# Side-chain replacements in a minibinder against a Rikenellaceae phosphopantetheinyl transferase

The target is the phosphopantetheinyl transferase component of a siderophore synthetase from Rikenellaceae, or possibly one domain of it. Its site spans helices, strands and loops, mixing many arginines with acidic and aromatic side chains.

Target sequence: MTKGLFIEPPMTEAEAAARVTPGERAAAQEFLRERRRREFLTWRAVVRRELGDDVQIAYDEAGAPVIRGREVHIGVSHCPGRVAVCISDAPCAVDIEPESRDFSRAASRYMSPAERALSDDPLLPAAVWCAKETLYKYAGRPGLDMLYDLHVEAVDFEAGVVVGRIADGEPLRLSLKRADGFIVVYIL

Starting minibinder, 65 residues: MKKKFNKKYRKKFKKFLKLAKAKGLDDSDLFPNLDPNSISDFHYMVIKYIIRFPDLFDELDDLFR

Co-folded model of the target and the binder:
Amino acid sequence: MTKGLFIEPPMTEAEAAARVTPGERAAAQEFLRERRRREFLTWRAVVRRELGDDVQIAYDEAGAPVIRGREVHIGVSHCPGRVAVCISDAPCAVDIEPESRDFSRAASRYMSPAERALSDDPLLPAAVWCAKETLYKYAGRPGLDMLYDLHVEAVDFEAGVVVGRIADGEPLRLSLKRADGFIVVYIL
Amino acid sequence: MKKKFNKKYRKKFKKFLKLAKAKGLDDSDLFPNLDPNSISDFHYMVIKYIIRFPDLFDELDDLFR
């Protein structure tokens, strides 16, 4: 069992139910919206497909999903139309967004002027948002400010690379992928 | 965070939760690592909802003040 990034359309509730526990099926019914139920079940089904049907999925004290009793890390993200799961023997994180989502109204709340100048590509606000979500999850600690603590220092859409930084830490290389109308940023 | 920020933050956080429930959203699994006493984490949640629910922009943007 190794590293992987899995990006898939949500399964139907019936498809996912074959790969999740009865408790997980019951928990899914607490979500009001079908989309949320499918997202909840799909990522768990993907994890079990890749790691085995008997894996124990839990949450740590911070609310991040973990695999109990094994030296494996997972990251999860979902948006309308896609579920993304990353799996690694080292810390990992992923974020996925539809390219059609409008990030411009919020941009001043999470992008510095320097970050707005990194590229002329119209997907820059989406890429920066995905990168900062990925960095936040990767850091594994609360309280990081989207504008003042999480930094994107470079975005290269052709090479599929983002350079980011958490607080005053060392630069981090993130991967950027575009497919089927979605943008994905991850550390694997 | 300090107690005086926590009181103002808690009022705004309750308003945010009411708006989220009105839209039928329980997105707890979308916000790992959150500190309920952190204004930065509160702002993160609000930004995320502005992006996801643009019809709530005026109400959500007000929460930054």
């Amino acid at each position: 069992m190794t590293k992987g990034l899995f990006i898939e359309p949500p399964m139907t509730e019936a498809e996912a139910a074959a790969r999740v526990t009865p408790g997980e099926r019951a928990a899914a019914q607490e979500f009001l919206r079908e989309r949320r139920r499918r997202e909840f079940l799909t990522w768990r089904a993907v994890v079990r497909r890749e790691l085995g049907d008997d894996v124990q999925i839990a949450y740590d004290e911070a609310g991040a999903p973990v695999i109990r009793g094994r030296e494996v890390h997972i990251g999860v993200s979902h948006c309308p139309g896609r579920v993304a799961v990353c799996i690694s023997d080292a810390p990992c994180a992923v974020d996925i967004e539809p390219e059609s989502r409008d990030f411009s109204r919020a941009a001043s709340r999470y992008m510095s002027p320097a970050e707005r100048a990194l590229s002329d590509d119209p997907l820059l606000p989406a890429a920066v948002w995905c990168a900062k979500e990925t960095l936040y999850k990767y850091a594994g600690r609360p309280g990081l400010d989207m504008l003042y603590d999480l930094h994107v220092e470079a975005v290269d859409f052709e090479a599929g690379v983002v350079v980011g930084r958490i607080a005053d830490g060392e630069p981090l290389r993130l991967s950027l992928k575009r497919a089927d109308g979605f943008i994905v940023v991850y550390i694997l | 965070m300090k107690k005086k920020f926590n009181k103002k933050y808690r009022k705004k956080f309750k308003k945010f939760l009411k708006l989220a429930k009105a839209k039928g959203l329980d997105d707890s699994d979308l916000f790992p690592n959150l500190d309920p006493n952190s204004i930065s984490d509160f702002h993160y949640m609000v930004i995320k909802y502005i992006i996801r629910f643009p019809d709530l922009f005026d109400e959500l943007d007000d929460l930054f003040r």

All structures and binding effects here are computed, and would need experiments to confirm them. Each step applies several replacements to the best design so far, so explanations involving any single one are inferences.

## Step 1: D35E+S40G+K48T+P54I

D35E+S40G+K48T+P54I comes out behind the starting design in the prediction. Glycine lacks the hydroxyl of binder S40, and the hydrogen bond to target D145 disappears. Binder I54 rests against target R105 instead of making a backbone hydrogen bond, while binder I50 and I51 leave target A106. Binder T48 still meets target W129, and position 35 stays outside the interface.

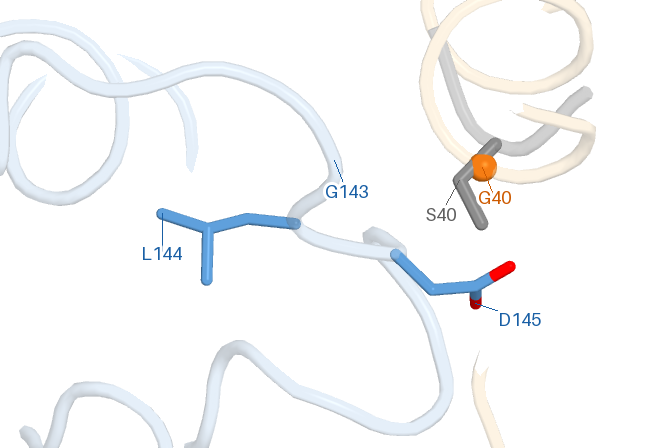
S40G beside target G143, L144 and D145, with the old side chain gray, the new one orange and target residues blue. These views use one predicted model apiece and draw its polar contacts as dashes; the text follows the consensus of the predictions, so the two can differ.

## Step 2: G24I+L34Y+Y44E

G24I+L34Y+Y44E is predicted to be very damaging. Binder Y44, in helix 3, lies among target W129, Y136 and M146 and hydrogen-bonds to target E133. Glutamate keeps only the packing against M146 and brings a negative charge close to E133, a likely source of repulsion. The two loop positions make little contact before or after.

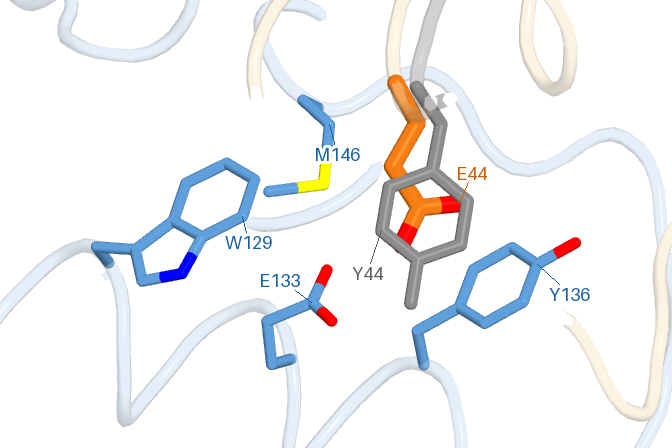
Y44E among target W129, E133, Y136 and M146.

## Step 3: D41Y+Y44Q+K48N

With D41Y+Y44Q+K48N, the design comes out far behind in the prediction. It cannot be placed reliably on the target, so its new contacts are unknown. All three original residues face the target from helix 3, where binder D41 hydrogen-bonds to target Y136 and the G143 backbone. Changing them together may remove an anchor.

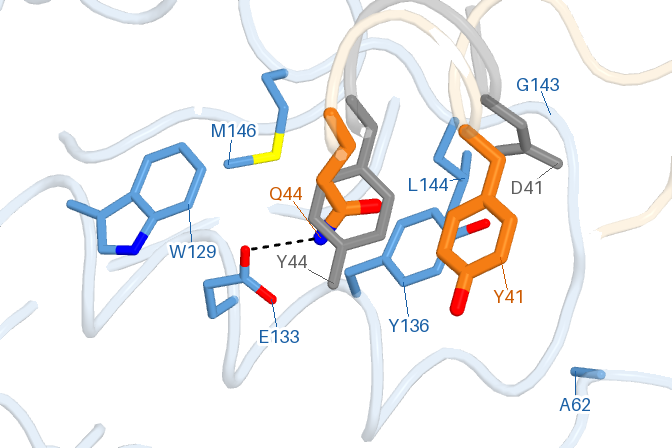
Y44Q+D41Y with target W129, E133, Y136, G143 and M146.

## Step 4: L25E+D41V+I47N+K48R

The prediction puts L25E+D41V+I47N+K48R far behind the starting design. Valine cannot make the side-chain hydrogen bonds of binder D41. Polar N47 keeps target W129 but loses the isoleucine's packing against target R109 and Y110. Binder R48 still touches W129, and a new salt bridge from binder E25 to target R35 apparently cannot compensate for the losses.

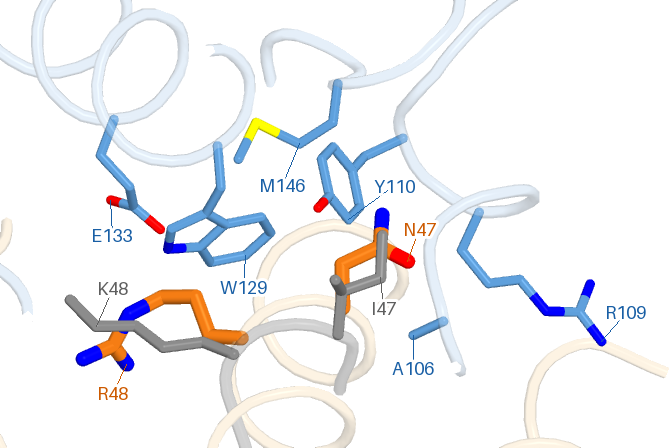
I47N+K48R near target R109, Y110, W129 and E133.

## Step 5: G24P+D29E+K48I+R52P

G24P+D29E+K48I+R52P is predicted to be severely damaging. No dependable binding arrangement emerges, so contacts cannot explain the result. Proline lacks the backbone amide hydrogen that helices rely on, and at binder position 52 it may distort helix 3.

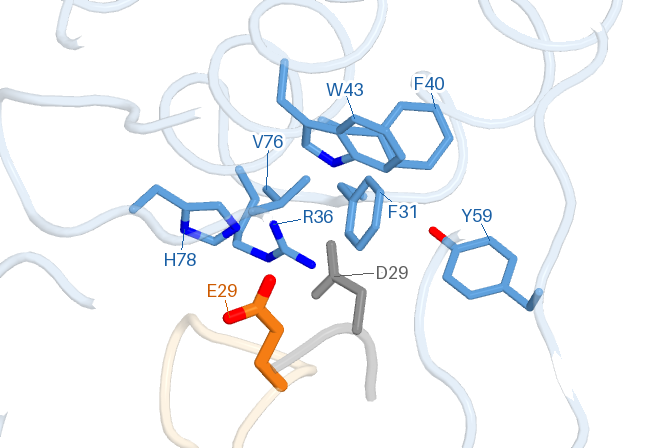
D29E with target F31, R36, F40 and Y59.

## Step 6: D27S+N33D+Y44L

D27S+N33D+Y44L falls far behind in the prediction. Binder L44 preserves packing against target W129, Y136 and M146 but cannot hydrogen-bond to target E133. The binder also loses the D27 salt bridge to target R36, the N33 backbone bond to target A62 and the S40 bond to target D145. Together, these polar links appear important.

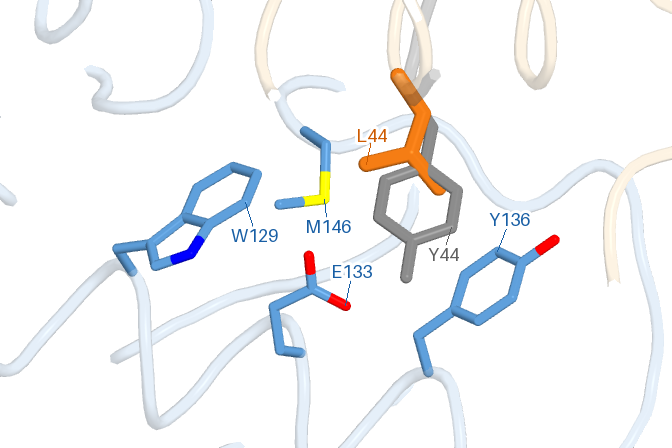
Y44L beside target W129, E133, Y136 and M146.

## Step 7: K23N+Y44R+D61I

K23N+Y44R+D61I is predicted to be tolerated, about level with the starting design, which is retained. Binder R44 forms a salt bridge with target E133 while lying against target Y136 and M146, and binder R52 gains a bridge to target E97. Two losses may offset this: the K23 backbone hydrogen bond to target R33, and the D61 bridge to target R109.

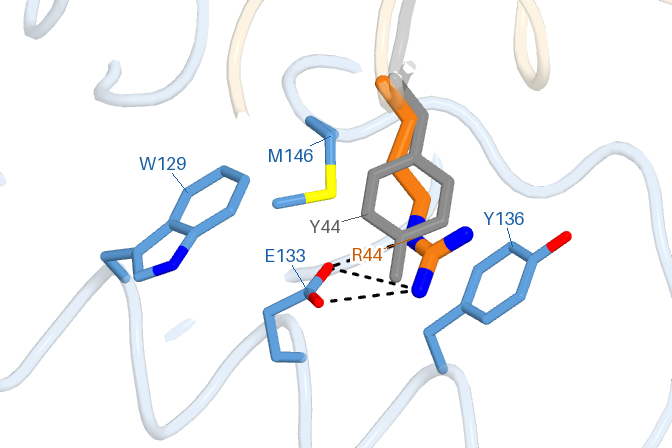
Y44R among target W129, E133, Y136 and M146.

## Step 8: Y44R+F64L+R65D

Y44R+F64L+R65D comes out ahead in the prediction and becomes the best design so far. Binder R44 again pairs with target E133, this time with binder K23 and D61 retained. At the binder's C terminus, R65D turns a like-charge encounter with target R109 into a salt bridge, while L64 maintains packing there. Better charge matching at both spots plausibly explains the gain.

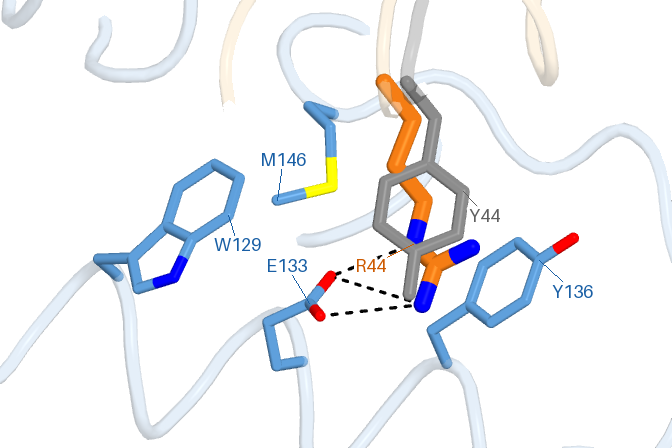
Y44R with target W129, E133, Y136 and M146.

## Step 9: D29E+R44N+F57L+L64R

Applied to the step 8 design, D29E+R44N+F57L+L64R is predicted to be highly damaging. The binder shifts, and its N44 bonds to the backbone of target L144 and M146 instead of pairing with E133. In helix 4, L57 loses target R105 and R64 loses target R109, as does the terminal D65. Binder E29 bridges target R36 and R44, apparently too little compensation.

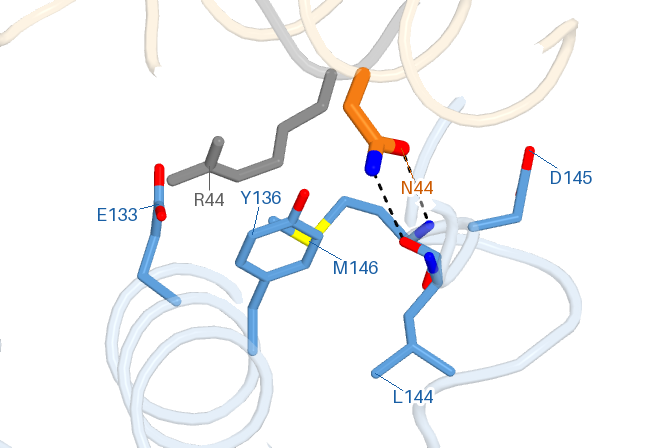
Binder R44N near target E133, L144 and M146.

## Step 10: A20L+S28K+D29E+P32R

A20L+S28K+D29E+P32R is predicted to be advantageous, and all four replacements join the best design so far. Helix 2 now engages more of the target. Binder K28 keeps contact with target F31 and adds a salt bridge to target E30 and a hydrogen bond to the A27 backbone.

Where binder D29 reaches only target R36, the longer E29 also bridges target R44, lies against F40 and hydrogen-bonds to Y59. Binder R32 settles against target Y59 and G63, whereas L20 makes no lasting contact. D29E also occurs in steps 5 and 9, so it does not ensure a gain.

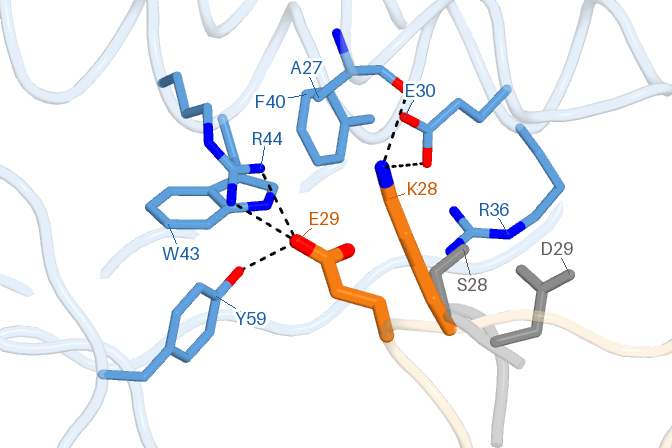
D29E+S28K near target A27, E30, R36, F40, R44 and Y59, with the old binder overlaid on the new pose.

## Step 11: R32P+N33F+S38A+D61E

R32P+N33F+S38A+D61E comes out behind the step 10 design in the prediction. Restoring proline gives up the packing of position 32 against target Y59, and binder S40 trades its bond to target D145 for one to the G143 backbone. These changes may outweigh the new contact between binder F33 and target Y136. Binder E61 preserves the bridge to target R109, and position 38 stays peripheral.

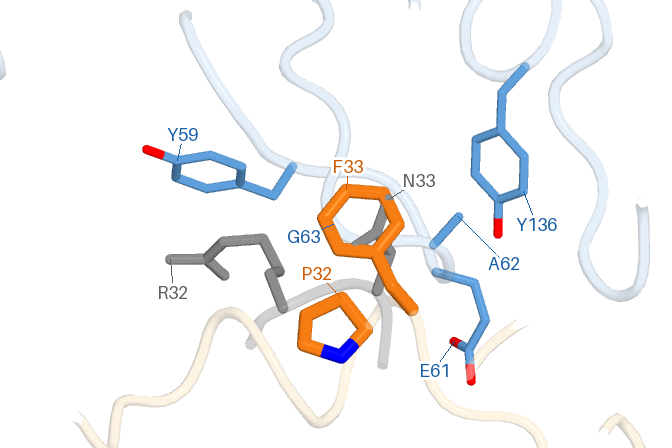
N33F+R32P beside target Y59, A62, G63 and Y136.

## Step 12: D27T+S40R+L64K

In the prediction, D27T+S40R+L64K ends up far behind. Binder T27 loses the aspartate's contacts with target F31 and R36, and binder K64 places positive charge beside target R109. Binder E29 also releases target F40 and R44. Although binder R40 finds a salt bridge to target D149, it gives up the hydrogen bond to D145.

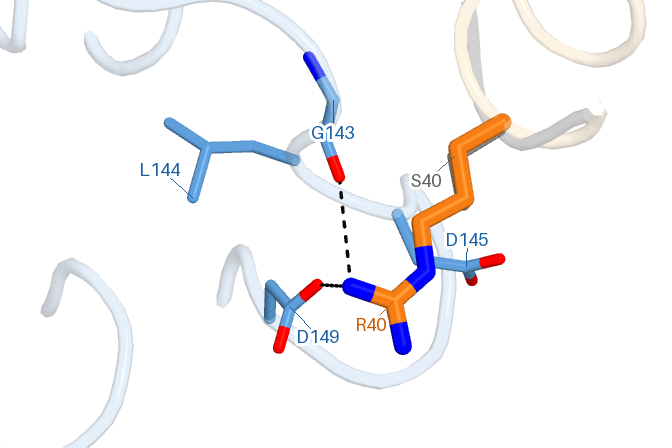
S40R with target G143, D145 and D149.

## Step 13: G24N+R44W+F57M

G24N+R44W+F57M is predicted to be damaging. Binder W44 packs broadly, including against target W129, K132 and L150, yet cannot form the salt bridge to target E133. Binder M57 only grazes target R105, while N24 adds contact with target L32. The extra packing seemingly does not repay what is lost.

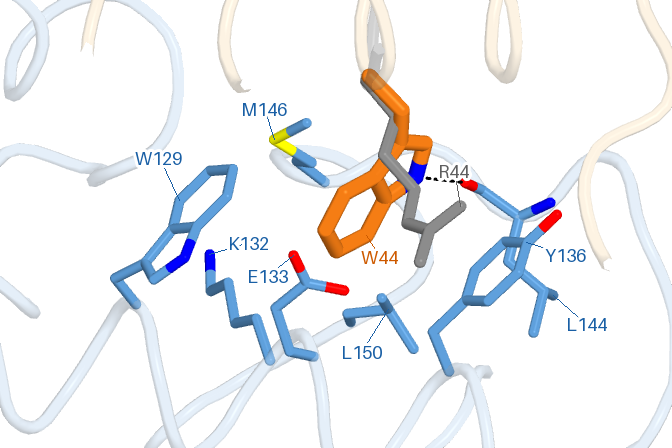
Binder R44W among target W129, K132, E133, Y136, M146 and L150.

## Step 14: D27L+R32D+F57Q

The prediction places D27L+R32D+F57Q behind the best design so far. Binder Q57 gains hydrogen bonds to target R105, but binder positions 27 and 32 both disengage. Between them, E29 loses target F40, R44 and Y59, suggesting that the contacts around helix 2 depend on one another.

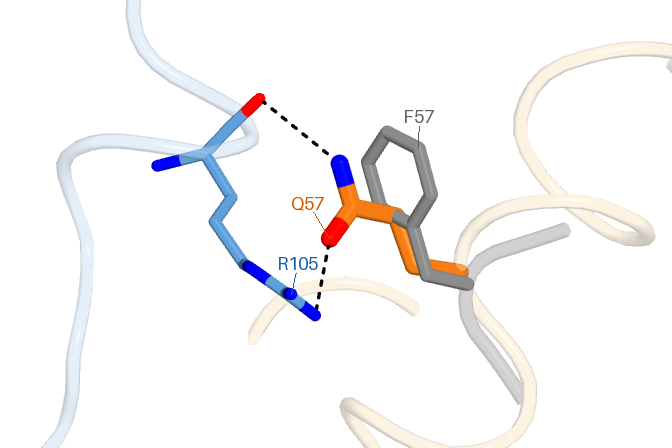
F57Q beside target R105.

## Step 15: S40H+I50V+I51V

S40H+I50V+I51V is predicted to be strongly damaging. Binder H40 preserves the serine's contacts, and position 50 remains marginal. Binder V51, one carbon smaller than isoleucine, no longer reaches target A106 or W129. Farther away, the D27 bridge to target R36 and the E29 bridge to target R44 disappear, so small changes in helix 3 may affect how the whole binder sits.

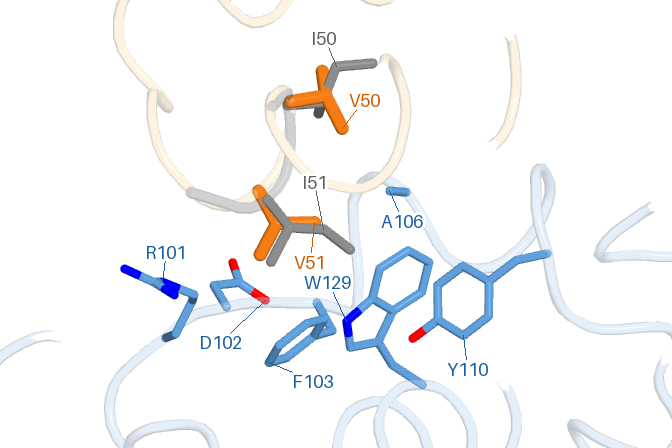
I51V+I50V near target R101, F103, A106 and W129.

## The resulting design

The best design overall comes from step 10 and carries A20L+S28K+D29E+P32R+Y44R+F64L+R65D. It comes out ahead of the start in the prediction, with a confidently modelled interface.

Final sequence: MKKKFNKKYRKKFKKFLKLLKAKGLDDKELFRNLDPNSISDFHRMVIKYIIRFPDLFDELDDLLD

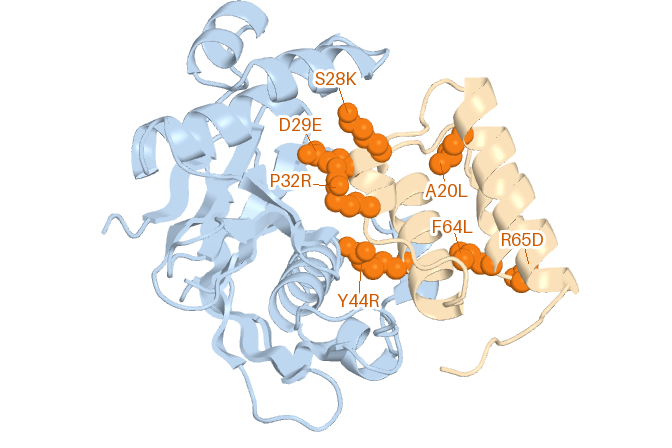
The final complex, with the target pale blue, the binder pale orange and side chains that differ from the start as orange spheres.

## What the predictions favor

Along binder helix 3, the predictions favor hydrogen-bonding S40 and D41 facing target D145, Y136 and G143, and hydrophobic isoleucines at 47 and 51 reaching target W129. Binder position 44 suits a side chain that both packs and donates a polar interaction to target E133, as arginine and tyrosine do. Binder K48 and R52 add bridges to target E133 and E97.

On either side, charge matching is favored. Acidic binder residues at 27 and 29 meet target R36, with glutamate at 29 also reaching target R44. Binder K28 pairs with target E30, and the long R32 rests on target Y59. Near the binder's C terminus, acids at 61 and 65 and a hydrophobic residue at 64 surround target R109, while F57 lies against target R105.

The predictions disfavor combinations that put an acid beside target E133 or a base beside target R109, remove the binder's acids at 27 or 41, shrink or polarize its isoleucines at 47 and 51, or introduce proline into helix 3.